# Tuning an antibody against a DUF433 protein

The starting design is an antibody Fv, a pair of heavy-chain and light-chain variable domains, modelled against a DUF433 domain-containing protein from the Patescibacteria group.

Target sequence: MKSNIVKDPDILEGTPVVLGTRIPVSRILFLFKQGYTIDEISLEYPQLSEKIVASVLEEIAENYGSKTA

Starting design: VH: QITLKESGPTLVKPTQTLTLTCSFSGFSLSTSGIRVGWIRQPPGKALEWLALINYKGRTLHTTSLKTRLTISKDTSKNQVVLTMTNMDPVDTATYYCARNTRLGDSVSWTMDIWGQGTTVTVSS VL: ELVLTQPPSVSAAPGQKVTISCSGSSSNSGFLEVSWYQQLPGTAPKLLIYDDSKRPSGIPDRFSGSKSGTSATLGITGLQTGDEADYYCGTEDMGSFITVFGGGTELTVL

Computed backbone of the complex, before any changes:
């Protein structure tokens, strides 16, 4: 399973972003906390499919939900 | 041609509630990728962002004024309404509405088209 | 909360170049893409630069933008008297994603 979250020093100074984009993972989290659904987030950022948005949220949940990351 | 126009009272008394309407044409607030925001500018001072609303009615507000601001929309009329409670003389400013969109592949949103502004004076 | 700091004023002669800085309050964090707005006297602001360095249609290439770390710069070459205006940088706060404007810079062409 490859991660859809990457850190690259040349992209937002290493801020975690979605693979192949400059979209901060924290932006996806913020929208989700504001009550946006996965499809609404994908509509806000068309370069992100619903599958990718769901994958990013699942990866975050795995890092904080089942084990101390 | 995309235009936005602010309307509402030009004079309000302290403690009163201000209601401003943004009427726009040339676009609709019915799809993602477009928001409408409000910005104010006190005389001789800097721009201050206030609030925005998207096609689903989701909103963001500046933290310092969150309890005083309400923003709503009527998509069928191409209108967005800003309500600001408990007005004070320091709230005297020119109030702008603007289209807020992401251009190209940018992550952030920009105010790409602005209304001409409406000046509101708060005085007894 | 993010604060964007700009010099209060800058000036240069017609035909010269000027730069306007925009610095974030958090020295080791990035902020999202920077936009620049021009406000001519008595008018509404107009979008000048978006996505750090890109020009909307109709903005001449003597206006340029760049960003490095927590600092952004607007460059204006071939200054004209019609460029006398207030210039604002804007971005989104990385923590809260609200919009923040700089304090503005008054450009005088002498």
């Amino acid at each position: 399973m490859k991660s859809n979250i990457v850190k690259d020093p040349d992209i937002l100074e290493g801020t975690p972003v979605v693979l192949g984009t400059r979209i901060p993972v924290s932006r996806i989290l913020f929208l989700f906390k504001q009550g946006y659904t996965i499809d609404e987030i994908s509509l806000e950022y068309p370069q992100l499919s619903e599958k990718i948005v769901a994958s990013v949220l699942e990866e975050i949940a795995e890092n904080y939900g089942s084990k101390t990351a | 041609q995309i235009t936005l126009k602010e309307s509402g009272p030009t004079l309000v008394k302290p403690t009163q509630t201000l209601t401003l309407t943004c009427s726009f044409s040339g676009f609709s607030l019915s799809t993602s990728g477009i928001r409408v925001g409000w910005i104010r500018q006190p005389p001789g001072k800097a721009l201050e962002w206030l609030a925005l609303i998207n096609y689903k009615g989701r909103t963001l507000h500046t933290t310092s004024l969150k309890t005083r601001l309400t923003i709503s929309k009527d998509t069928s009329k191409n209108q967005v309404v800003l309500t600001m409670t408990n007005m004070d003389p320091v709230d005297t400013a020119t109030y702008y509405c603007a289209r807020n969109t992401r251009l190209g592949d940018s992550v952030s949103w920009t105010m790409d088209i602005w209304g001409q502004g409406t000046t509101v004076t708060v005085s007894s | 909360e993010l604060v964007l700091t700009q010099p209060p004023s800058v000036s240069a002669a017609p035909g010269q170049k000027v730069t306007i800085s925009c610095s974030g309050s958090s020295s080791n964090s990035g902020f999202l893409e920077v936009s620049w707005y021009q406000q001519l006297p008595g008018t509404a602001p107009k979008l000048l630069i978006y996505d750090d360095s890109k020009r909307p249609s109709g903005i001449p290439d003597r206006f340029s933008g760049s960003k490095s770390g927590t600092s952004a710069t607007l460059g204006i070459t071939g200054l004209q008297t019609g460029d006398e205006a207030d210039y604002y940088c804007g971005t989104e706060d990385m923590g809260s994603f609200i919009t923040v404007f700089g304090g503005g810079t008054e450009l005088t062409v002498l």

Every structure and outcome here comes from computation, not measurement. Residues are numbered sequentially along each chain, not by an antibody scheme.

The heavy-chain loops gather around the target's Tyr36, Glu40, Leu43, Glu44 and Tyr45. The light chain covers target Pro24, Ser26 and Phe30, and forms salt bridges to Arg22 and Arg27. Each variant is built on, and compared with, the best design so far, called the parent.

## 1. Light-chain Glu92Tyr and Phe97Glu

Is this variant a gain, a loss or neutral for binding?

Prediction: A large loss.

In the parent, light-chain Glu92 pairs with target Arg27, and light-chain Phe97 rests against target Ser26, Arg27 and Phe30. The variant cannot be placed reliably on the target. Removing the salt bridge or putting a charge beside Phe30 could each be responsible.

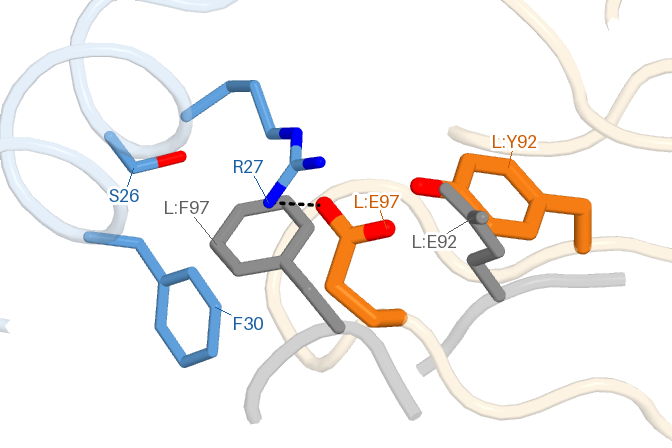
Light-chain Glu92Tyr and Phe97Glu beside target Ser26, Arg27 and Phe30, with old side chains gray, new ones orange and target residues blue. Throughout, dashed lines are the polar contacts of just the one model drawn; the description keeps to bonds found in a majority of the models.

## 2. Heavy-chain Trp109Tyr

True or false: Trp109Tyr would boost affinity.

Prediction: True, expected affinity rises, and this variant becomes the parent.

The tryptophan lies against target Glu44, whereas the tyrosine hydrogen-bonds to it. A hydroxyl probably suits this acidic side chain better than a bulky ring pressed against it.

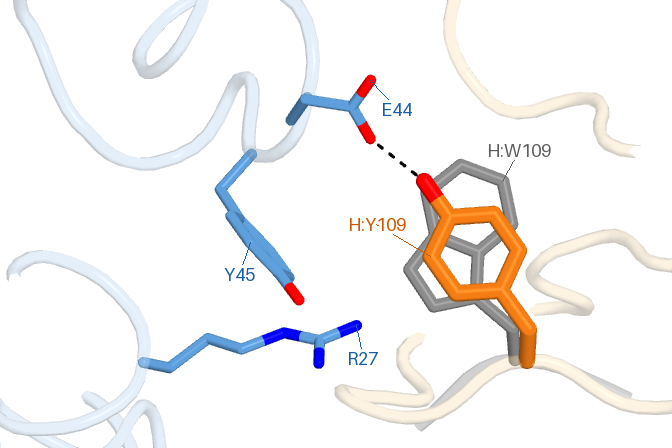
Heavy-chain Trp109Tyr with target Arg27, Glu44 and Tyr45.

## 3. Heavy-chain Lys56Gln

Is Lys56Gln likely to harm binding?

Prediction: No, it is likely neutral, and the parent stays.

Lysine packs against target Glu40 and forms a salt bridge with it. Glutamine offers a hydrogen bond instead, so a neutral polar partner seems to serve about as well as a charged one.

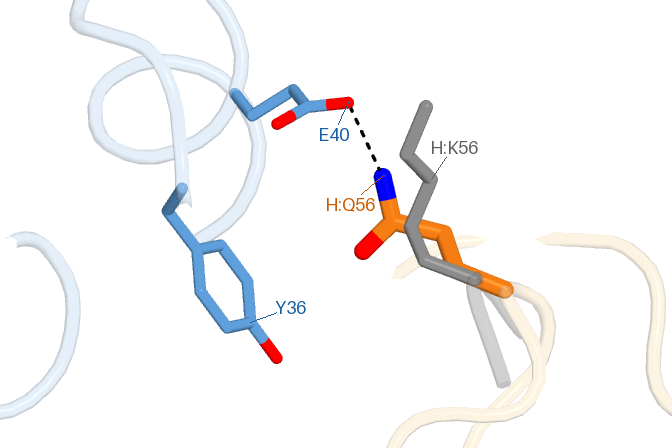
Heavy-chain Lys56Gln near target Tyr36 and Glu40.

## 4. Heavy-chain Arg35Lys and Leu60Arg

Is this variant worse at binding than the parent?

Prediction: No, they are comparable, and neither mutation is kept.

Heavy-chain position 35 still holds a positive charge near target Arg27, so any repulsion presumably remains. At heavy-chain position 60, arginine leans on target Phe30 as leucine does. Neither contact changes much in kind.

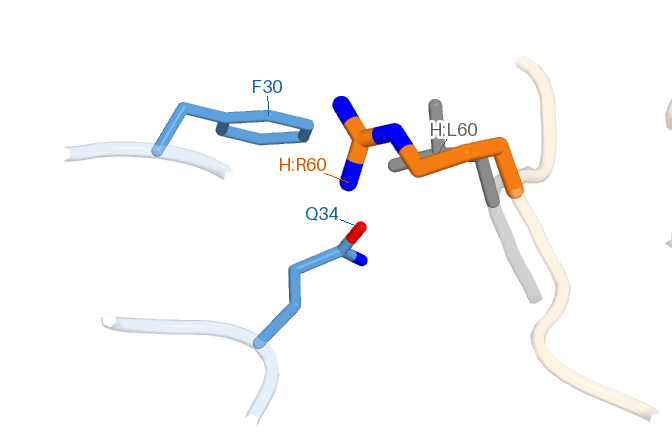
Heavy-chain Leu60Arg beside target Phe30 and Gln34.

## 5. Heavy-chain Ser32Ile and Ser106Met

What would you anticipate for binding with this pair?

Prediction: Essentially no change, so the parent stands.

Heavy-chain residue 32 trades packing and a hydrogen bond with target Leu43 for packing against Glu40, while heavy-chain residue 106 only grazes the target either way. Neighbouring contacts rearrange, and the gains and losses may cancel.

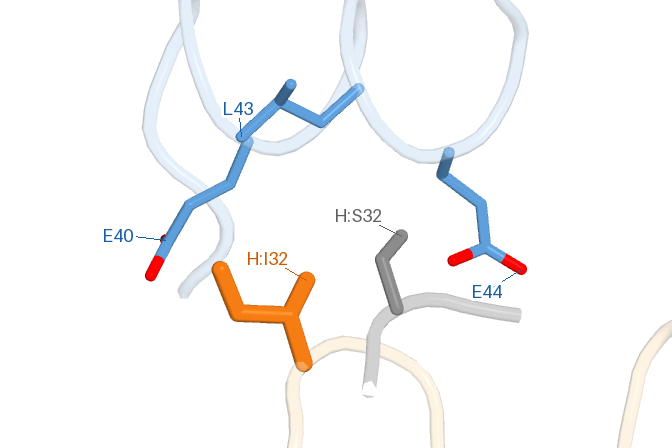
Heavy-chain Ser32Ile with target Glu40, Leu43 and Glu44.

## 6. Heavy-chain Arg58His and light-chain Phe97Trp

Good idea or bad idea for binding?

Prediction: Good idea. Modelled affinity rises, and both mutations carry forward.

Light-chain Trp97 keeps the contacts with target Ser26, Arg27 and Phe30 and also reaches Pro24. Heavy-chain His58 stays against target Gln34 and Tyr36 but gives up arginine's salt bridge to Glu40. The bridge from light-chain Glu92 to target Arg27 goes too, while light-chain Ser29 gains a hydrogen bond to target Thr15. Broader aromatic packing may outweigh the lost charge pairs, though neither mutation can take sole credit.

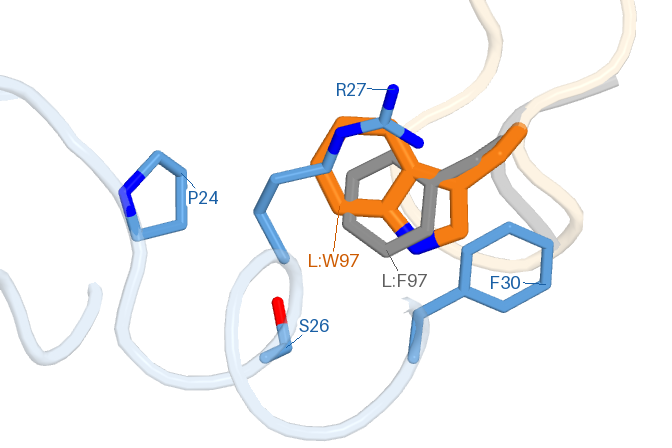
Light-chain Phe97Trp against target Pro24, Ser26, Arg27 and Phe30.

## 7. Heavy-chain Asp105Ser and light-chain Leu32Ile

For binding, would you label this pair gain, loss or neutral?

Prediction: Neutral, and neither is adopted.

Heavy-chain residue 105 just brushes target Gln47 in both designs. Light-chain Ile32 preserves the contact with target Leu12 and adds Pro24, although two other binder residues lose touch with that proline. The two similarly sized hydrophobic side chains appear interchangeable.

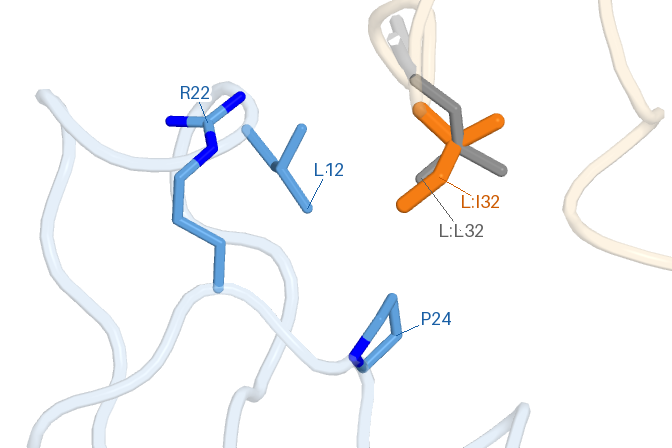
Light-chain Leu32Ile near target Leu12, Arg22 and Pro24.

## 8. Heavy-chain Arg102Met and light-chain Trp97Asp

True or false: these mutations would raise affinity.

Prediction: False; computed affinity falls sharply.

No dependable pose emerges, so only the parent's contacts offer clues. Methionine cannot reproduce arginine's hydrogen bond to the backbone of target Glu44, and a small, charged aspartate is a poor substitute for a ring spanning target Pro24 and Phe30. Either change could drive the loss.

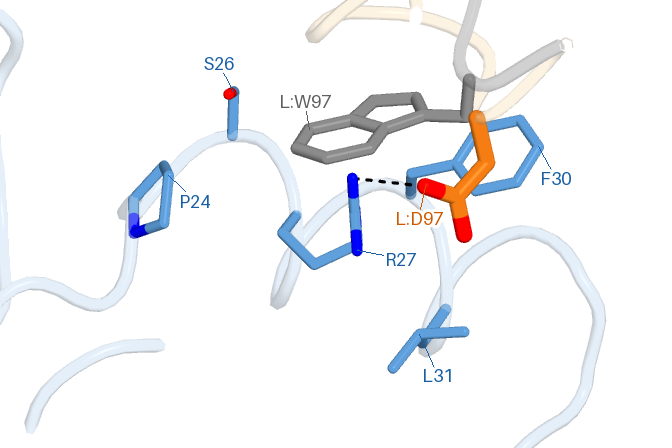
Light-chain Trp97Asp with target Pro24, Ser26, Arg27, Phe30 and Leu31.

## 9. Light-chain Glu33Tyr and Trp97Ile

Are these mutations likely to hurt binding?

Prediction: Yes, they are likely very harmful.

Light-chain Glu33 hardly reaches target Arg22, whereas tyrosine hydrogen-bonds to its backbone and packs against target Leu12. But light-chain Ile97 loses target Pro24 and Ser26, and the pose shifts. Hydrophobicity alone may not replace tryptophan's broad face, though the tyrosine could also be moving the antibody.

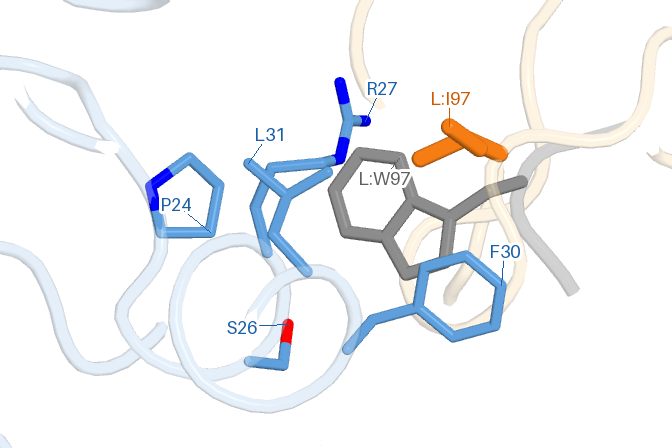
Light-chain Trp97Ile beside target Pro24, Ser26, Arg27, Phe30 and Leu31.

## 10. Heavy-chain Leu60Phe and light-chain Trp97Ser

Does this variant bind less well than the parent?

Prediction: Yes, it is expected to be worse.

Heavy-chain residue 60 touches target Phe30 before and after. Light-chain Ser97, however, only skims target Arg27 and Phe30. Losing tryptophan's packing is the likelier cause, although the pairing leaves that unproven.

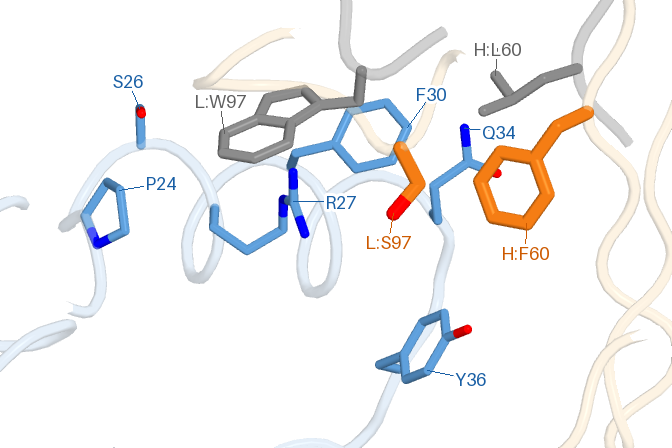
Light-chain Trp97Ser and heavy-chain Leu60Phe among target Pro24, Arg27, Phe30 and Tyr36.

## 11. Light-chain Leu32Ala

If you tried Leu32Ala, what would happen to binding?

Prediction: A decline.

Leucine sits against target Leu12, while alanine makes no lasting contact. Light-chain Ser29 and Met94 also let go of target Thr15 and Pro24, respectively. Since isoleucine is tolerated in variant 7, this position seems to need enough hydrophobic bulk to reach the target.

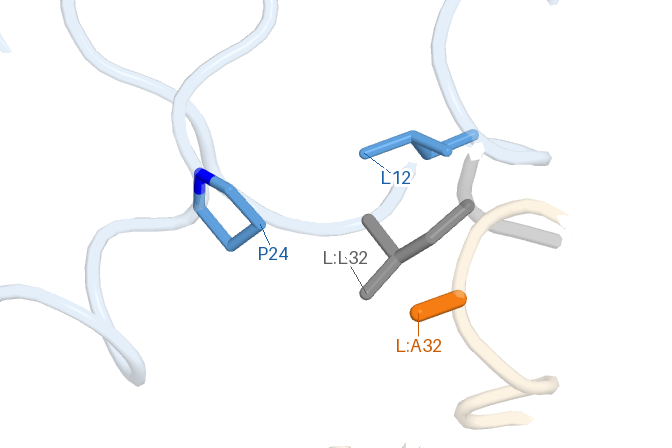
Light-chain Leu32Ala near target Leu12 and Pro24.

## 12. Light-chain Met94Trp

So, Met94Trp: good idea or bad idea for binding?

Prediction: Bad idea; modelled binding drops steeply.

Tryptophan keeps methionine's contact with target Pro24 and adds Thr15, while light-chain Ser29 loses its hydrogen bond to that threonine. The rigid ring may crowd a spot that suits a flexible side chain, but the contacts do not explain so large a drop.

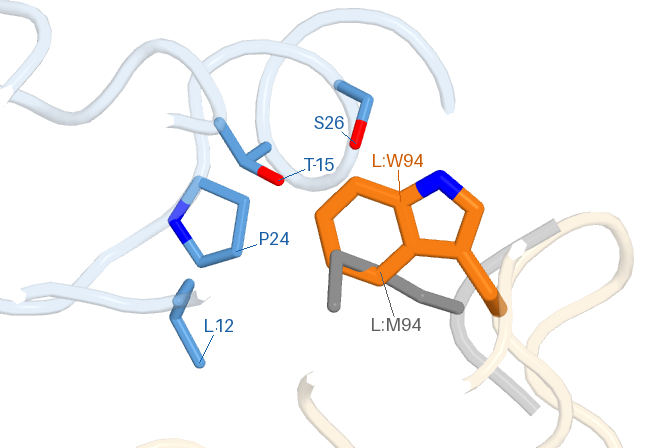
Light-chain Met94Trp with target Leu12, Thr15, Pro24 and Ser26.

## 13. Heavy-chain Lys56Asn and Arg102Ala

Gain, loss or neutral for binding?

Prediction: A loss.

Asparagine replaces lysine's packing and salt bridge with a hydrogen bond to target Glu40. Alanine gives up arginine's hold on target Glu44 and Tyr45, and heavy-chain Val107 loses Tyr45 too. Because a similar trade at position 56 is neutral in variant 3, Arg102Ala is the stronger suspect, though it is not tested alone.

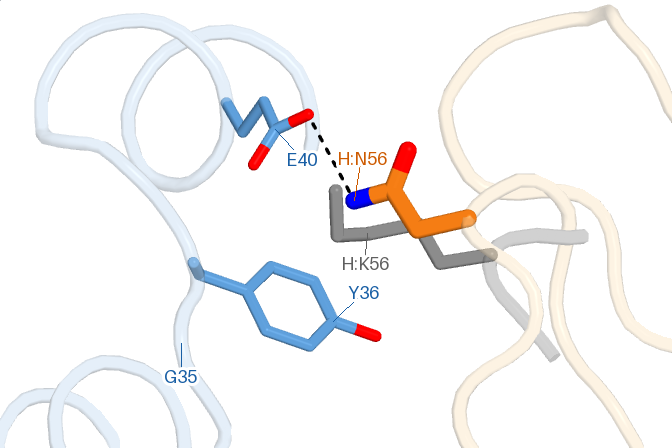
Heavy-chain Lys56Asn beside target Gly35, Tyr36 and Glu40.

## 14. Heavy-chain Lys56Gln and light-chain Phe31Thr

True or false: this pair would strengthen binding.

Prediction: True, computed affinity goes up, and both mutations join the parent.

Heavy-chain Gln56 swaps the salt bridge to target Glu40 for a hydrogen bond to its backbone. Light-chain residue 31 remains at the fringe, near target Leu12. Heavy-chain Ser32 and Tyr55 now pack against target Leu43, while heavy-chain Val107 loses contacts. Lys56Gln alone is neutral on an earlier parent, so the gain may come from Phe31Thr, the combination or the changed background.

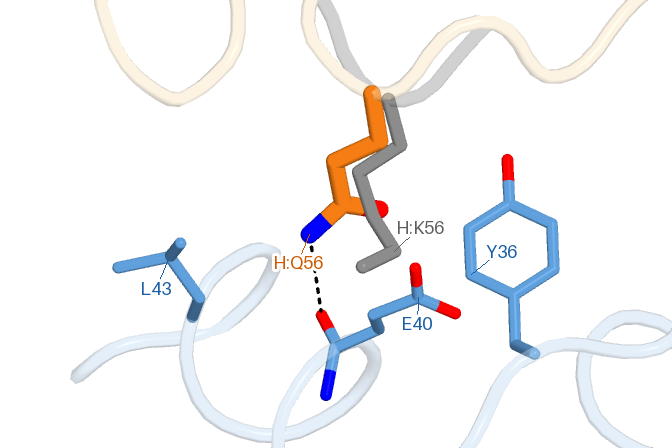
Heavy-chain Lys56Gln with target Tyr36, Glu40 and Leu43, the old binder overlaid on the new pose.

## 15. Light-chain Thr31Tyr and Trp97Phe

Is this pair likely to damage binding?

Prediction: Yes, likely by a wide margin, so the parent stays.

Light-chain Phe97 touches target Ser26, Arg27 and Phe30 but misses Pro24, which tryptophan reaches. Light-chain Tyr31 loses threonine's faint contacts with target Leu12 and Glu13, and heavy-chain Gln56 loses its hydrogen bond to target Glu40. The smaller ring at 97 and the restored bulk at 31 may both contribute.

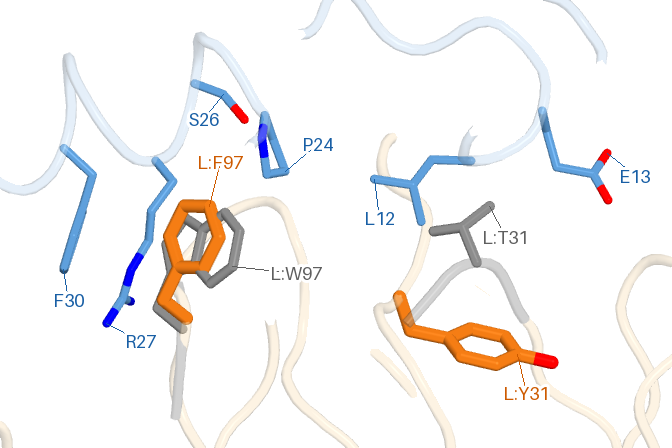
Light-chain Thr31Tyr and Trp97Phe with target Leu12, Glu13, Pro24, Arg27 and Phe30.

## What this target wants

The best design is variant 14, predicted to bind far better than the start, with a confidently modelled interface. It carries heavy-chain Lys56Gln, Arg58His and Trp109Tyr, plus light-chain Phe31Thr and Phe97Trp.

Final design: VH: QITLKESGPTLVKPTQTLTLTCSFSGFSLSTSGIRVGWIRQPPGKALEWLALINYQGHTLHTTSLKTRLTISKDTSKNQVVLTMTNMDPVDTATYYCARNTRLGDSVSYTMDIWGQGTTVTVSS VL: ELVLTQPPSVSAAPGQKVTISCSGSSSNSGTLEVSWYQQLPGTAPKLLIYDDSKRPSGIPDRFSGSKSGTSATLGITGLQTGDEADYYCGTEDMGSWITVFGGGTELTVL

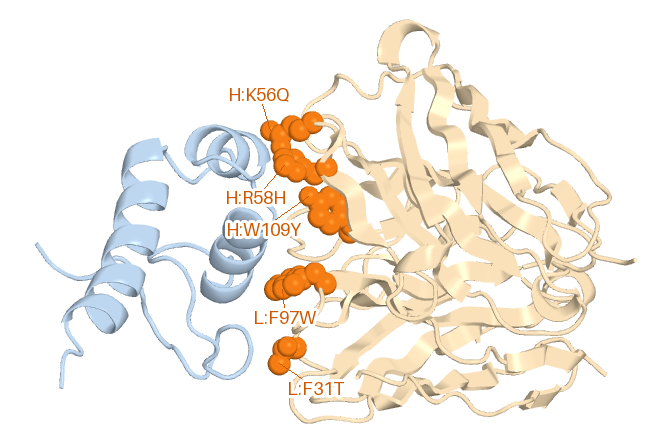
The final complex, with the target pale blue, the binder pale orange and side chains that differ from the start as orange spheres.

On the light chain, the predictions favor tryptophan at 97, spread across target Pro24, Arg27 and Phe30. Every variant that replaces it fares worse, although each also carries a second mutation. They also favor leucine or isoleucine at light-chain 32 and methionine over tryptophan at 94. Light-chain Glu33 supplies a salt bridge to target Arg22.

On the heavy chain, they favor hydrogen-bond donors facing the target's acids. Tyr109, the one gain isolated by a single mutation, joins Tyr55 and Arg102 around target Glu44, while heavy-chain Gln56 and His58 meet target Glu40 without needing lysine or arginine.

The changes to avoid, by these predictions, are smaller or acidic residues at light-chain 97, alanine at light-chain 32, tryptophan at light-chain 94 and, more tentatively, removing heavy-chain Arg102.